Shaping a minibinder against a STAS domain

A tyrosine at the end of a helix, with leucines close by, marks the binding site on this STAS domain-containing protein from Mangrovibacter. From there the surface runs across a helix rich in small and aliphatic side chains to a tryptophan.

The target sequence is: MAAALQWQLDNGTLSLSGILDQGSLLPLWSQRQVICQALSEIAVGELVRVDTAGLAILLHLVATSRSQGREVVLTGVNEKLDMLSKLYNLPESVFPYTH

The starting binder, a helical protein of 94 residues, is: MSEMEKALKEFSELEKELDKIFEETDDPEIKEKIKKLKYALFAKMLEIFEEDIPEILKGFYSKVKKKMVEEFGENWPEIAIKLIKELIKEYENQ

Backbone model:
Amino acid sequence: MAAALQWQLDNGTLSLSGILDQGSLLPLWSQRQVICQALSEIAVGELVRVDTAGLAILLHLVATSRSQGREVVLTGVNEKLDMLSKLYNLPESVFPYTH
Amino acid sequence: MSEMEKALKEFSELEKELDKIFEETDDPEIKEKIKKLKYALFAKMLEIFEEDIPEILKGFYSKVKKKMVEEFGENWPEIAIKLIKELIKEYENQ
């Protein structure tokens, strides 16, 4: 059974696991202000599924944190997220990830 | 269910149907059409969060909207959804 969405925020790293999609994203979205107060990294390597709605949430978290003056990077990006970023022509300014 | 939840559910269901067709077809023209329609769904999903959108994203969203107007015209939101539903209906009749 695939795990529900879980996350942990520790020392500026938001670690996500499980499924990030339309049906799971709202609890994470509701915490966006608290999360973005200290966010510098979003680790997505443990996500087993993500859809476009989930991607939109990630874009918001990055942009909100950067508007507060923090550099943010996504780590652990898999083929699915990489494919979506290319399909939607996401520039580094909104979807900053490293391999 | 809130307006945001209803919109997310609707667009995500359309995305799932497009993904099914994408995986089942070998026609490169249909695959390219689906890519354009998925981009339009992405644009619609960005709209859902527009009131809470940070300034950095506003510039990117403006470029997305401009691309949608180029592709589908000024009525792109309604046109794109209509085209998505028509494609899905065609495949249900296969």
């Amino acid at each position: 059974m695939a795990a529900a969405l879980q996350w942990q925020l520790d020392n500026g790293t938001l670690s996500l696991s499980g499924i990030l999609d339309q049906g799971s994203l709202l609890p994470l979205w509701s915490q966006r202000q608290v999360i973005c107060q200290a966010l510098s990294e979003i680790a997505v390597g443990e996500l087993v599924r993500v859809d476009t709605a989930g991607l939109a949430i990630l874009l918001h978290l990055v942009a909100t944190s950067r508007s507060q003056g923090r550099e943010v990077v996504l780590t652990g990006v898999n083929e699915k997220l990489d494919m979506l970023s290319k399909l939607y022509n996401l520039p580094e300014s909104v979807f900053p990830y490293t391999h | 269910m809130s307006e945001m939840e209803k919109a997310l559910k609707e667009f995500s269901e359309l995305e799932k149907e497009l993904d099914k067709i994408f995986e089942e077809t070998d026609d490169p023209e249909i695959k390219e059409k689906i890519k354009k329609l998925k981009y339009a769904l992405f644009a619609k999903m960005l709209e859902i969060f527009e009131e809470d959108i940070p300034e950095i994203l506003k510039g990117f969203y403006s470029k997305v909207k401009k691309k949608m107007v180029e592709e589908f015209g000024e009525n792109w939101p309604e046109i794109a959804i209509k085209l998505i539903k028509e494609l899905i209906k065609e495949y249900e009749n296969q």

All structures and outcomes described here are computed by a model, not measured. Each step edits the template, meaning the best design so far, and is judged against it. Edited positions always belong to the binder.

The first step is A43L/P54I. Ala43 has no steady partner, while Pro54, in the loop before helix 3, rests on the target's Ala63 and Thr64. Predicted affinity is far lower, and the edits are dropped. Leu43 finds no steady partner either, and Ile54 shifts to target Ser67. Proline's rigid ring may hold the loop in place, though the two edits cannot be separated.

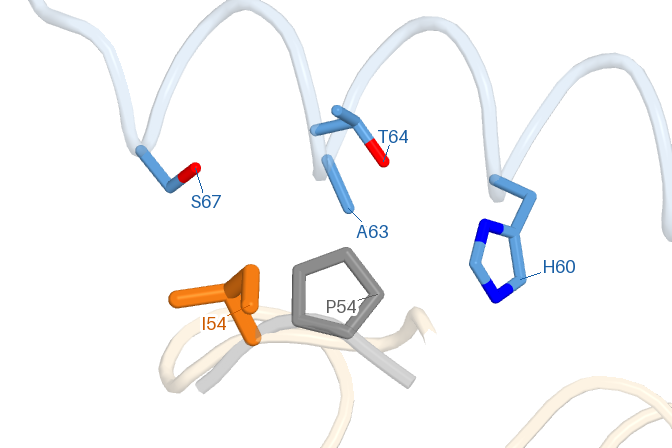
P54I near target Ala63, Thr64 and Ser67, with the old side chain gray, the new one orange and target residues blue. Dashes in these pictures mark polar contacts in a single prediction; the description keeps to bonds found in a majority of the models.

Next comes S12G/I56N. Ser12 in helix 1 lies against target Gln22, and Ile56 in helix 3 against target Arg66. The pair is expected to help and enters the template. Gly12 only grazes Gln22, while Asn56 meets target Ala63 and hydrogen-bonds to its backbone. Binder Leu8 gains the target's Leu25 and Leu26, so closer hydrophobic packing by helix 1 may contribute.

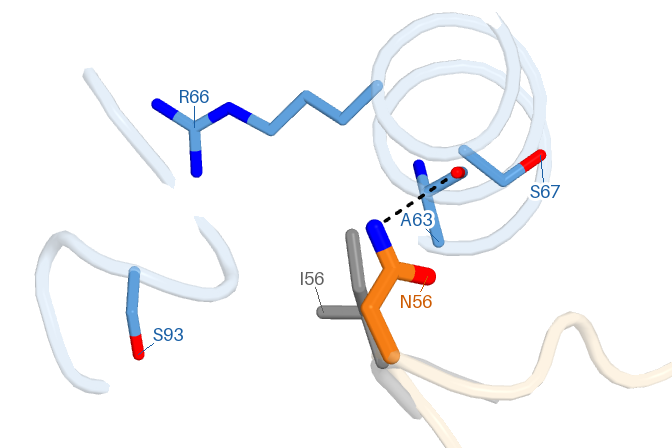
I56N beside target Ala63, Arg66 and Ser67.

In I53L/F60N, the loop's Ile53 starts out skimming target His60, and Phe60 in helix 3 covers the target's Leu90, Pro91 and Val94. The variant is much less likely to bind, by the model, and is set aside. Leu53 presses on target His60 and Ala63, while Asn60 leaves the hydrophobic patch. Contacts shift along helix 2 too, suggesting that the pair disturbs how the binder sits.

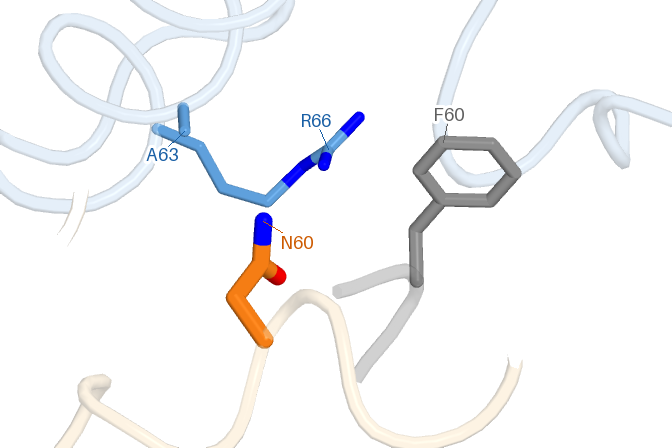
F60N near target Ala63 and Arg66, with the old binder laid onto the new pose.

Y39K/D52I changes Tyr39, which leans from helix 2 onto target Tyr88, and the loop's Asp52, which touches target Trp29 and His60 and forms a salt bridge with Arg32. This is predicted to diminish binding, so the template stands. Lys39 reaches target Leu87 and Tyr88. Ile52 keeps the other contacts but cannot pair with arginine, a plausible source of the loss.

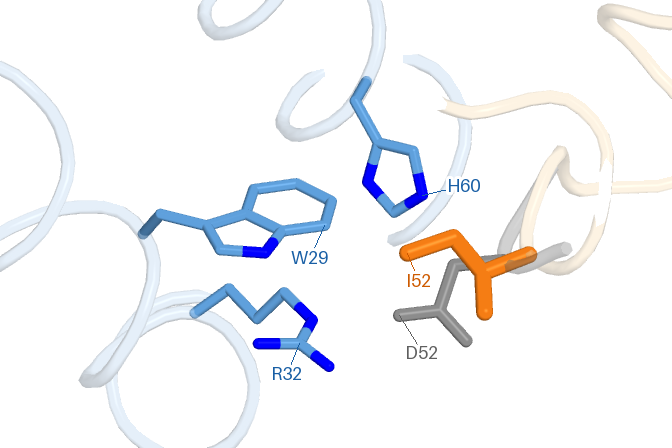
D52I with target Trp29, Arg32 and His60.

P54Y/F60I replaces the proline lying on target His60, Ala63 and Thr64 and the ring over target Leu90, Pro91 and Val94. The combination is expected to hurt and is not kept. Tyr54 sits on target Thr64 and Ser67, and Ile60 retains only Val94. Again, replacing proline takes position 54 off Ala63, which may matter.

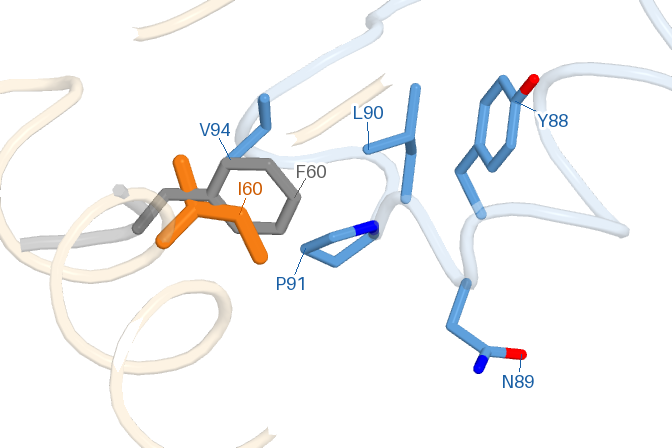
F60I beside target Leu90, Pro91 and Val94.

K9Q/E15R alters helix 1. Lys9 just brushes target Gln22, while Glu15 hydrogen-bonds to the side chain and backbone of target Thr52, close to the like-charged Asp51. The edits are predicted to destabilize the complex severely and are discarded. Gln9 has no steady contact. Arg15 bonds to Gln22 and forms a salt bridge with Asp51, but leaves Thr52 and approaches target Arg49. The new charge pair probably cannot repay the lost hydrogen bonds.

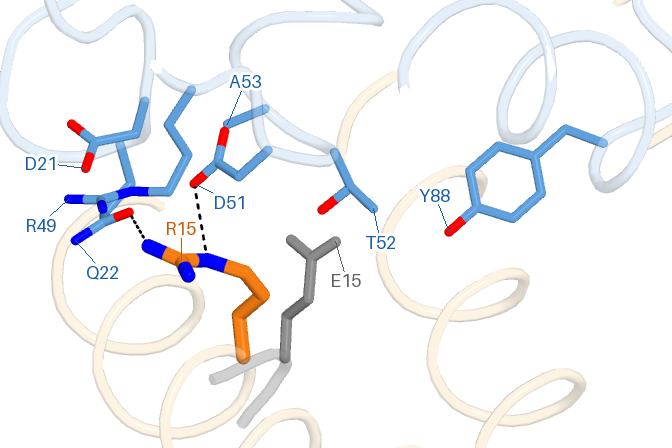
E15R among target Gln22, Arg49, Asp51 and Thr52.

K9R/F42M edits that same lysine along with Phe42, which sits in helix 2 among the target's Thr52, Leu59, Tyr88 and Leu90. Predicted affinity is lower, and the template stays. Arg9 still only brushes target Gln22, and Met42 loses both leucines. A flexible chain seems to fill this hollow less well than a ring.

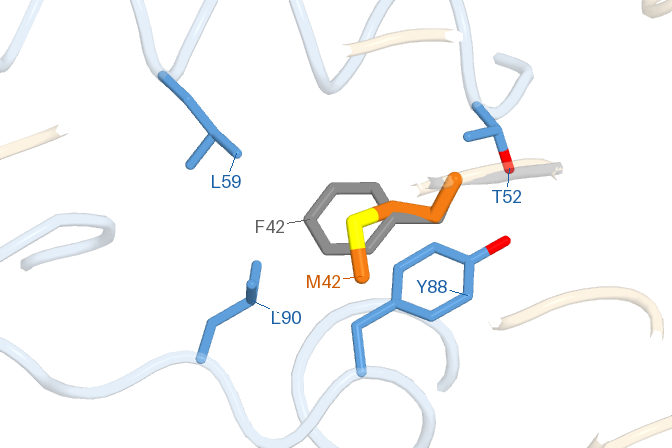
F42M with target Thr52, Leu59, Tyr88 and Leu90.

K38R/Y39R changes helix 2 neighbours that rest on target Leu87 and Tyr88, respectively. Predicted affinity is about the same, and neither edit is adopted. Arg38 adds a hydrogen bond to Tyr88, and Arg39 touches both target residues. Long side chains apparently can supply this packing even with charged tips.

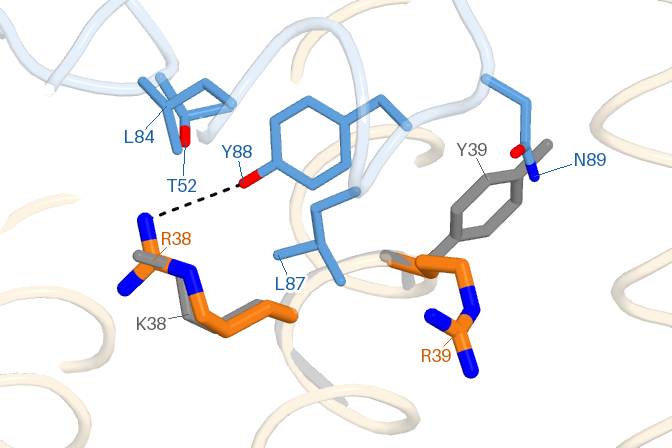
K38R/Y39R beside target Leu87 and Tyr88.

Y39K/L41V again replaces the tyrosine on target Tyr88, now together with Leu41, a helix 2 residue with no steady target contact. The pair is predicted to boost binding and is carried forward. Lys39 stays on Tyr88, Val41 reaches target Thr52, and binder Lys38 gains a backbone hydrogen bond with Tyr88. Helix 2 may seat better, though neither edit can be credited alone. The result also points toward D52I as the liability in Y39K/D52I.

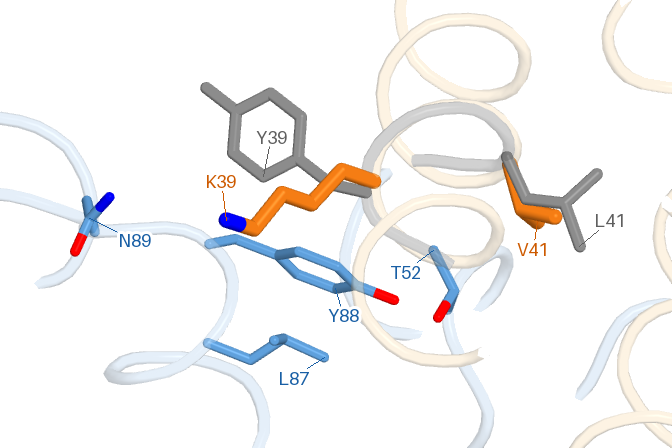
Y39K/L41V with target Thr52, Leu87 and Tyr88.

Further along helix 2, M45R/F49R replaces Met45, on the target's Thr52 and Ala53, and Phe49, on its Trp29, Ala56 and Ile57. This is expected to hurt greatly and is rejected. Arg45 keeps its neighbours and bonds to target Gln22, but Arg49 holds no steady contact. Charge is probably a poor match for the nonpolar patch the ring covered.

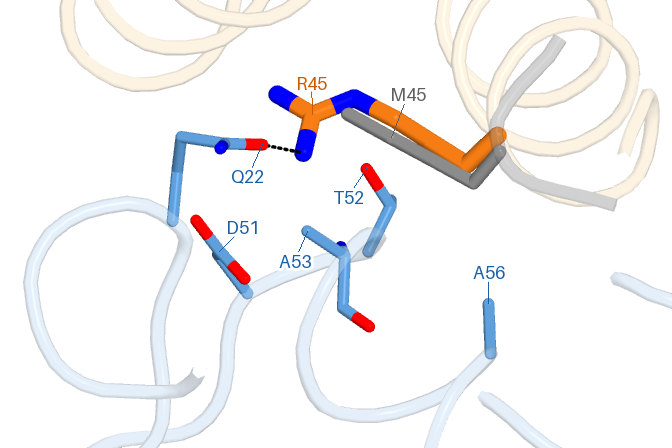
M45R near target Gln22, Thr52 and Ala53.

K38R/I53V concerns the lysine on target Leu87 and Tyr88 and the isoleucine skimming target His60. The model finds binding about as likely as before, so the template holds. Val53 settles against His60. Arg38 adds target Leu84 but loses the backbone hydrogen bond and nears the positive Lys80, so gains and losses may cancel.

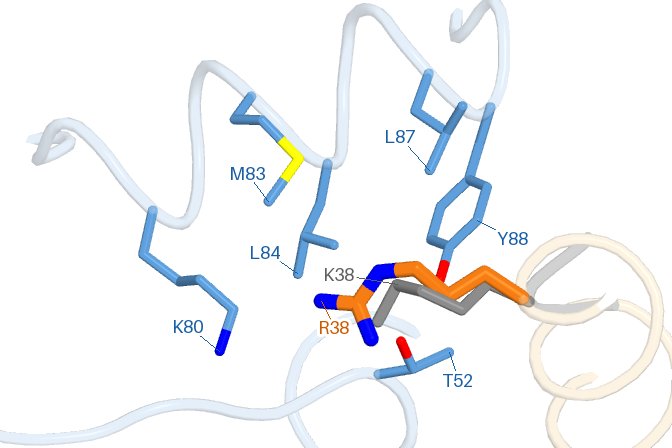
K38R among target Lys80, Leu84, Leu87 and Tyr88.

E15N/F49Y edits the glutamate bonded to target Thr52 and the ring on target Trp29, Ala56 and Ile57. Predicted affinity is much lower, and both edits are dropped. Tyr49 keeps the ring's partners, whereas the shorter Asn15 scarcely reaches Thr52. Lost hydrogen bonds are again the likely cause, although a hydroxyl in a nonpolar patch could also be costly.

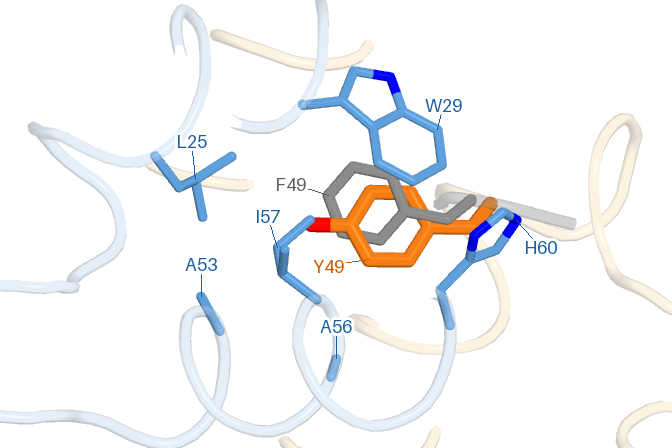
F49Y with target Trp29, Ala56 and Ile57.

F42Y/F60N alters the ring among target Thr52, Leu59, Tyr88 and Leu90 and the one over target Leu90, Pro91 and Val94. It is expected neither to help nor to hurt, and is not retained. Tyr42 preserves the ring's contacts, while Asn60 only grazes its patch. Unless Tyr42 compensates, Phe60 seems dispensable here, so F60N alone may not explain the earlier result for I53L/F60N.

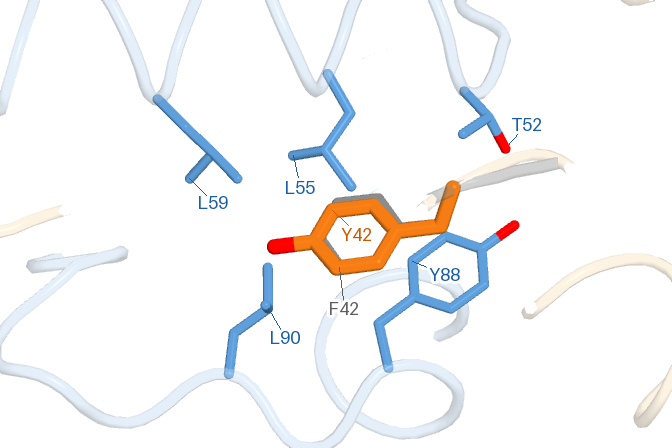
F42Y among target Thr52, Leu59, Tyr88 and Leu90.

In A7K/N56L, Ala7 of helix 1 has no steady partner and Asn56 lies on target Ala63. Predicted affinity hardly moves, and the template is unchanged. Lys7 stays clear of the target, and Leu56 turns to its Arg66, suggesting some freedom at this edge.

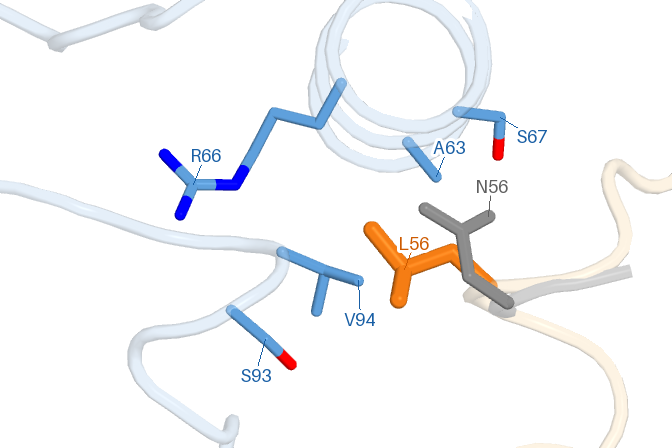
N56L beside target Ala63 and Arg66.

F42D/M45P replaces the ring among target Thr52, Leu59, Tyr88 and Leu90 and the methionine on target Thr52 and Ala53. By the model, this variant is far less likely to bind, and it is discarded. It cannot be placed reliably, so its contacts are unknown. Burying a carboxylate and putting proline within a helix are both plausible causes.

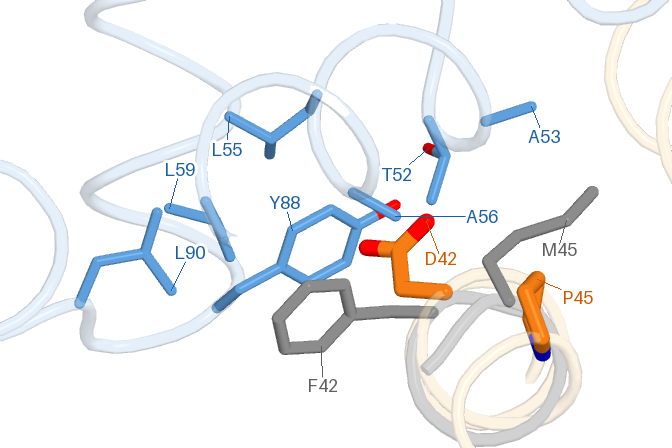
F42D/M45P laid onto the earlier design's pose, near target Thr52, Ala53, Leu59 and Tyr88.

E5Q/K39Q changes Glu5, on target Leu26, and Lys39, on target Tyr88. The complex is predicted to be about equally stable, and the template remains. Both glutamines keep those contacts, and Gln39 adds a hydrogen bond to the backbone of target Leu87. Neither charge appears essential.

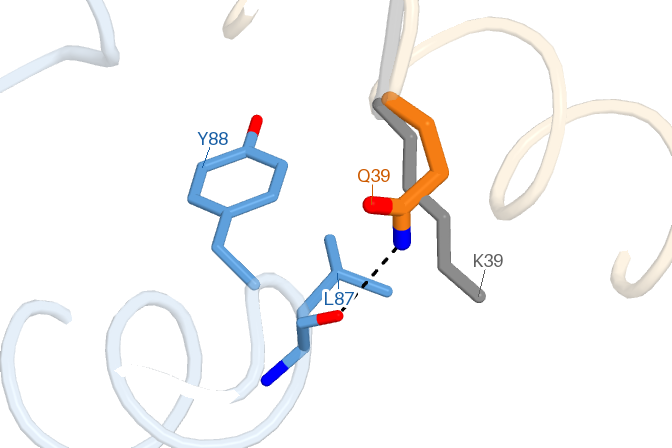
K39Q with target Leu87 and Tyr88.

L8K/L57F replaces Leu8, lying on the target's Gln22, Leu25 and Leu26, and Leu57 of helix 3, lying on its Leu59, Ala63 and Val94. The pair is predicted to diminish binding and is left out. Lys8 merely brushes Gln22, and Phe57 loses Leu59. Weaker hydrophobic packing at either position could be responsible.

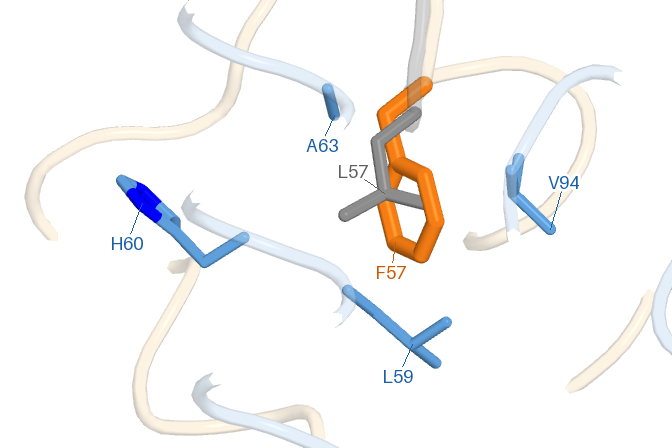
L57F near target Leu59, Ala63 and Val94.

The best design overall carries S12G/Y39K/L41V/I56N, with higher predicted affinity than the start and a confidently modelled interface. Its sequence is: MSEMEKALKEFGELEKELDKIFEETDDPEIKEKIKKLKKAVFAKMLEIFEEDIPENLKGFYSKVKKKMVEEFGENWPEIAIKLIKELIKEYENQ

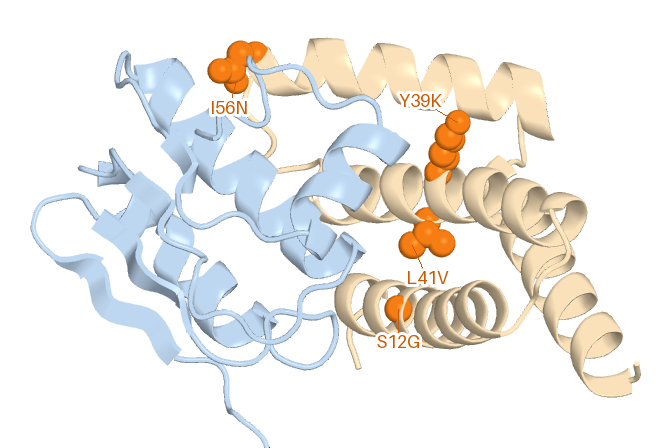
The final complex, with the target pale blue, the binder pale orange and side chains that differ from the start as orange spheres.

Because edits come in pairs, the preferences of single positions are inferences. The predictions favor a hydrophobic face on binder helix 2: an aromatic ring at 42 among target Leu59, Tyr88 and Leu90, phenylalanine at 49 against target Trp29, and Val41 and Met45 on target Thr52. They also favor glutamate at 15 to hydrogen-bond with that threonine, despite the like charge nearby, and aspartate at 52 to pair with target Arg32. Binder Pro54, Leu8 and Leu57 complete the packing, while positions 38, 39 and 56 accept some variety. The changes to avoid are those that put charge on the nonpolar patches, replace the loop proline, introduce proline into helix 2, or give up the hydrogen bonds to target Thr52.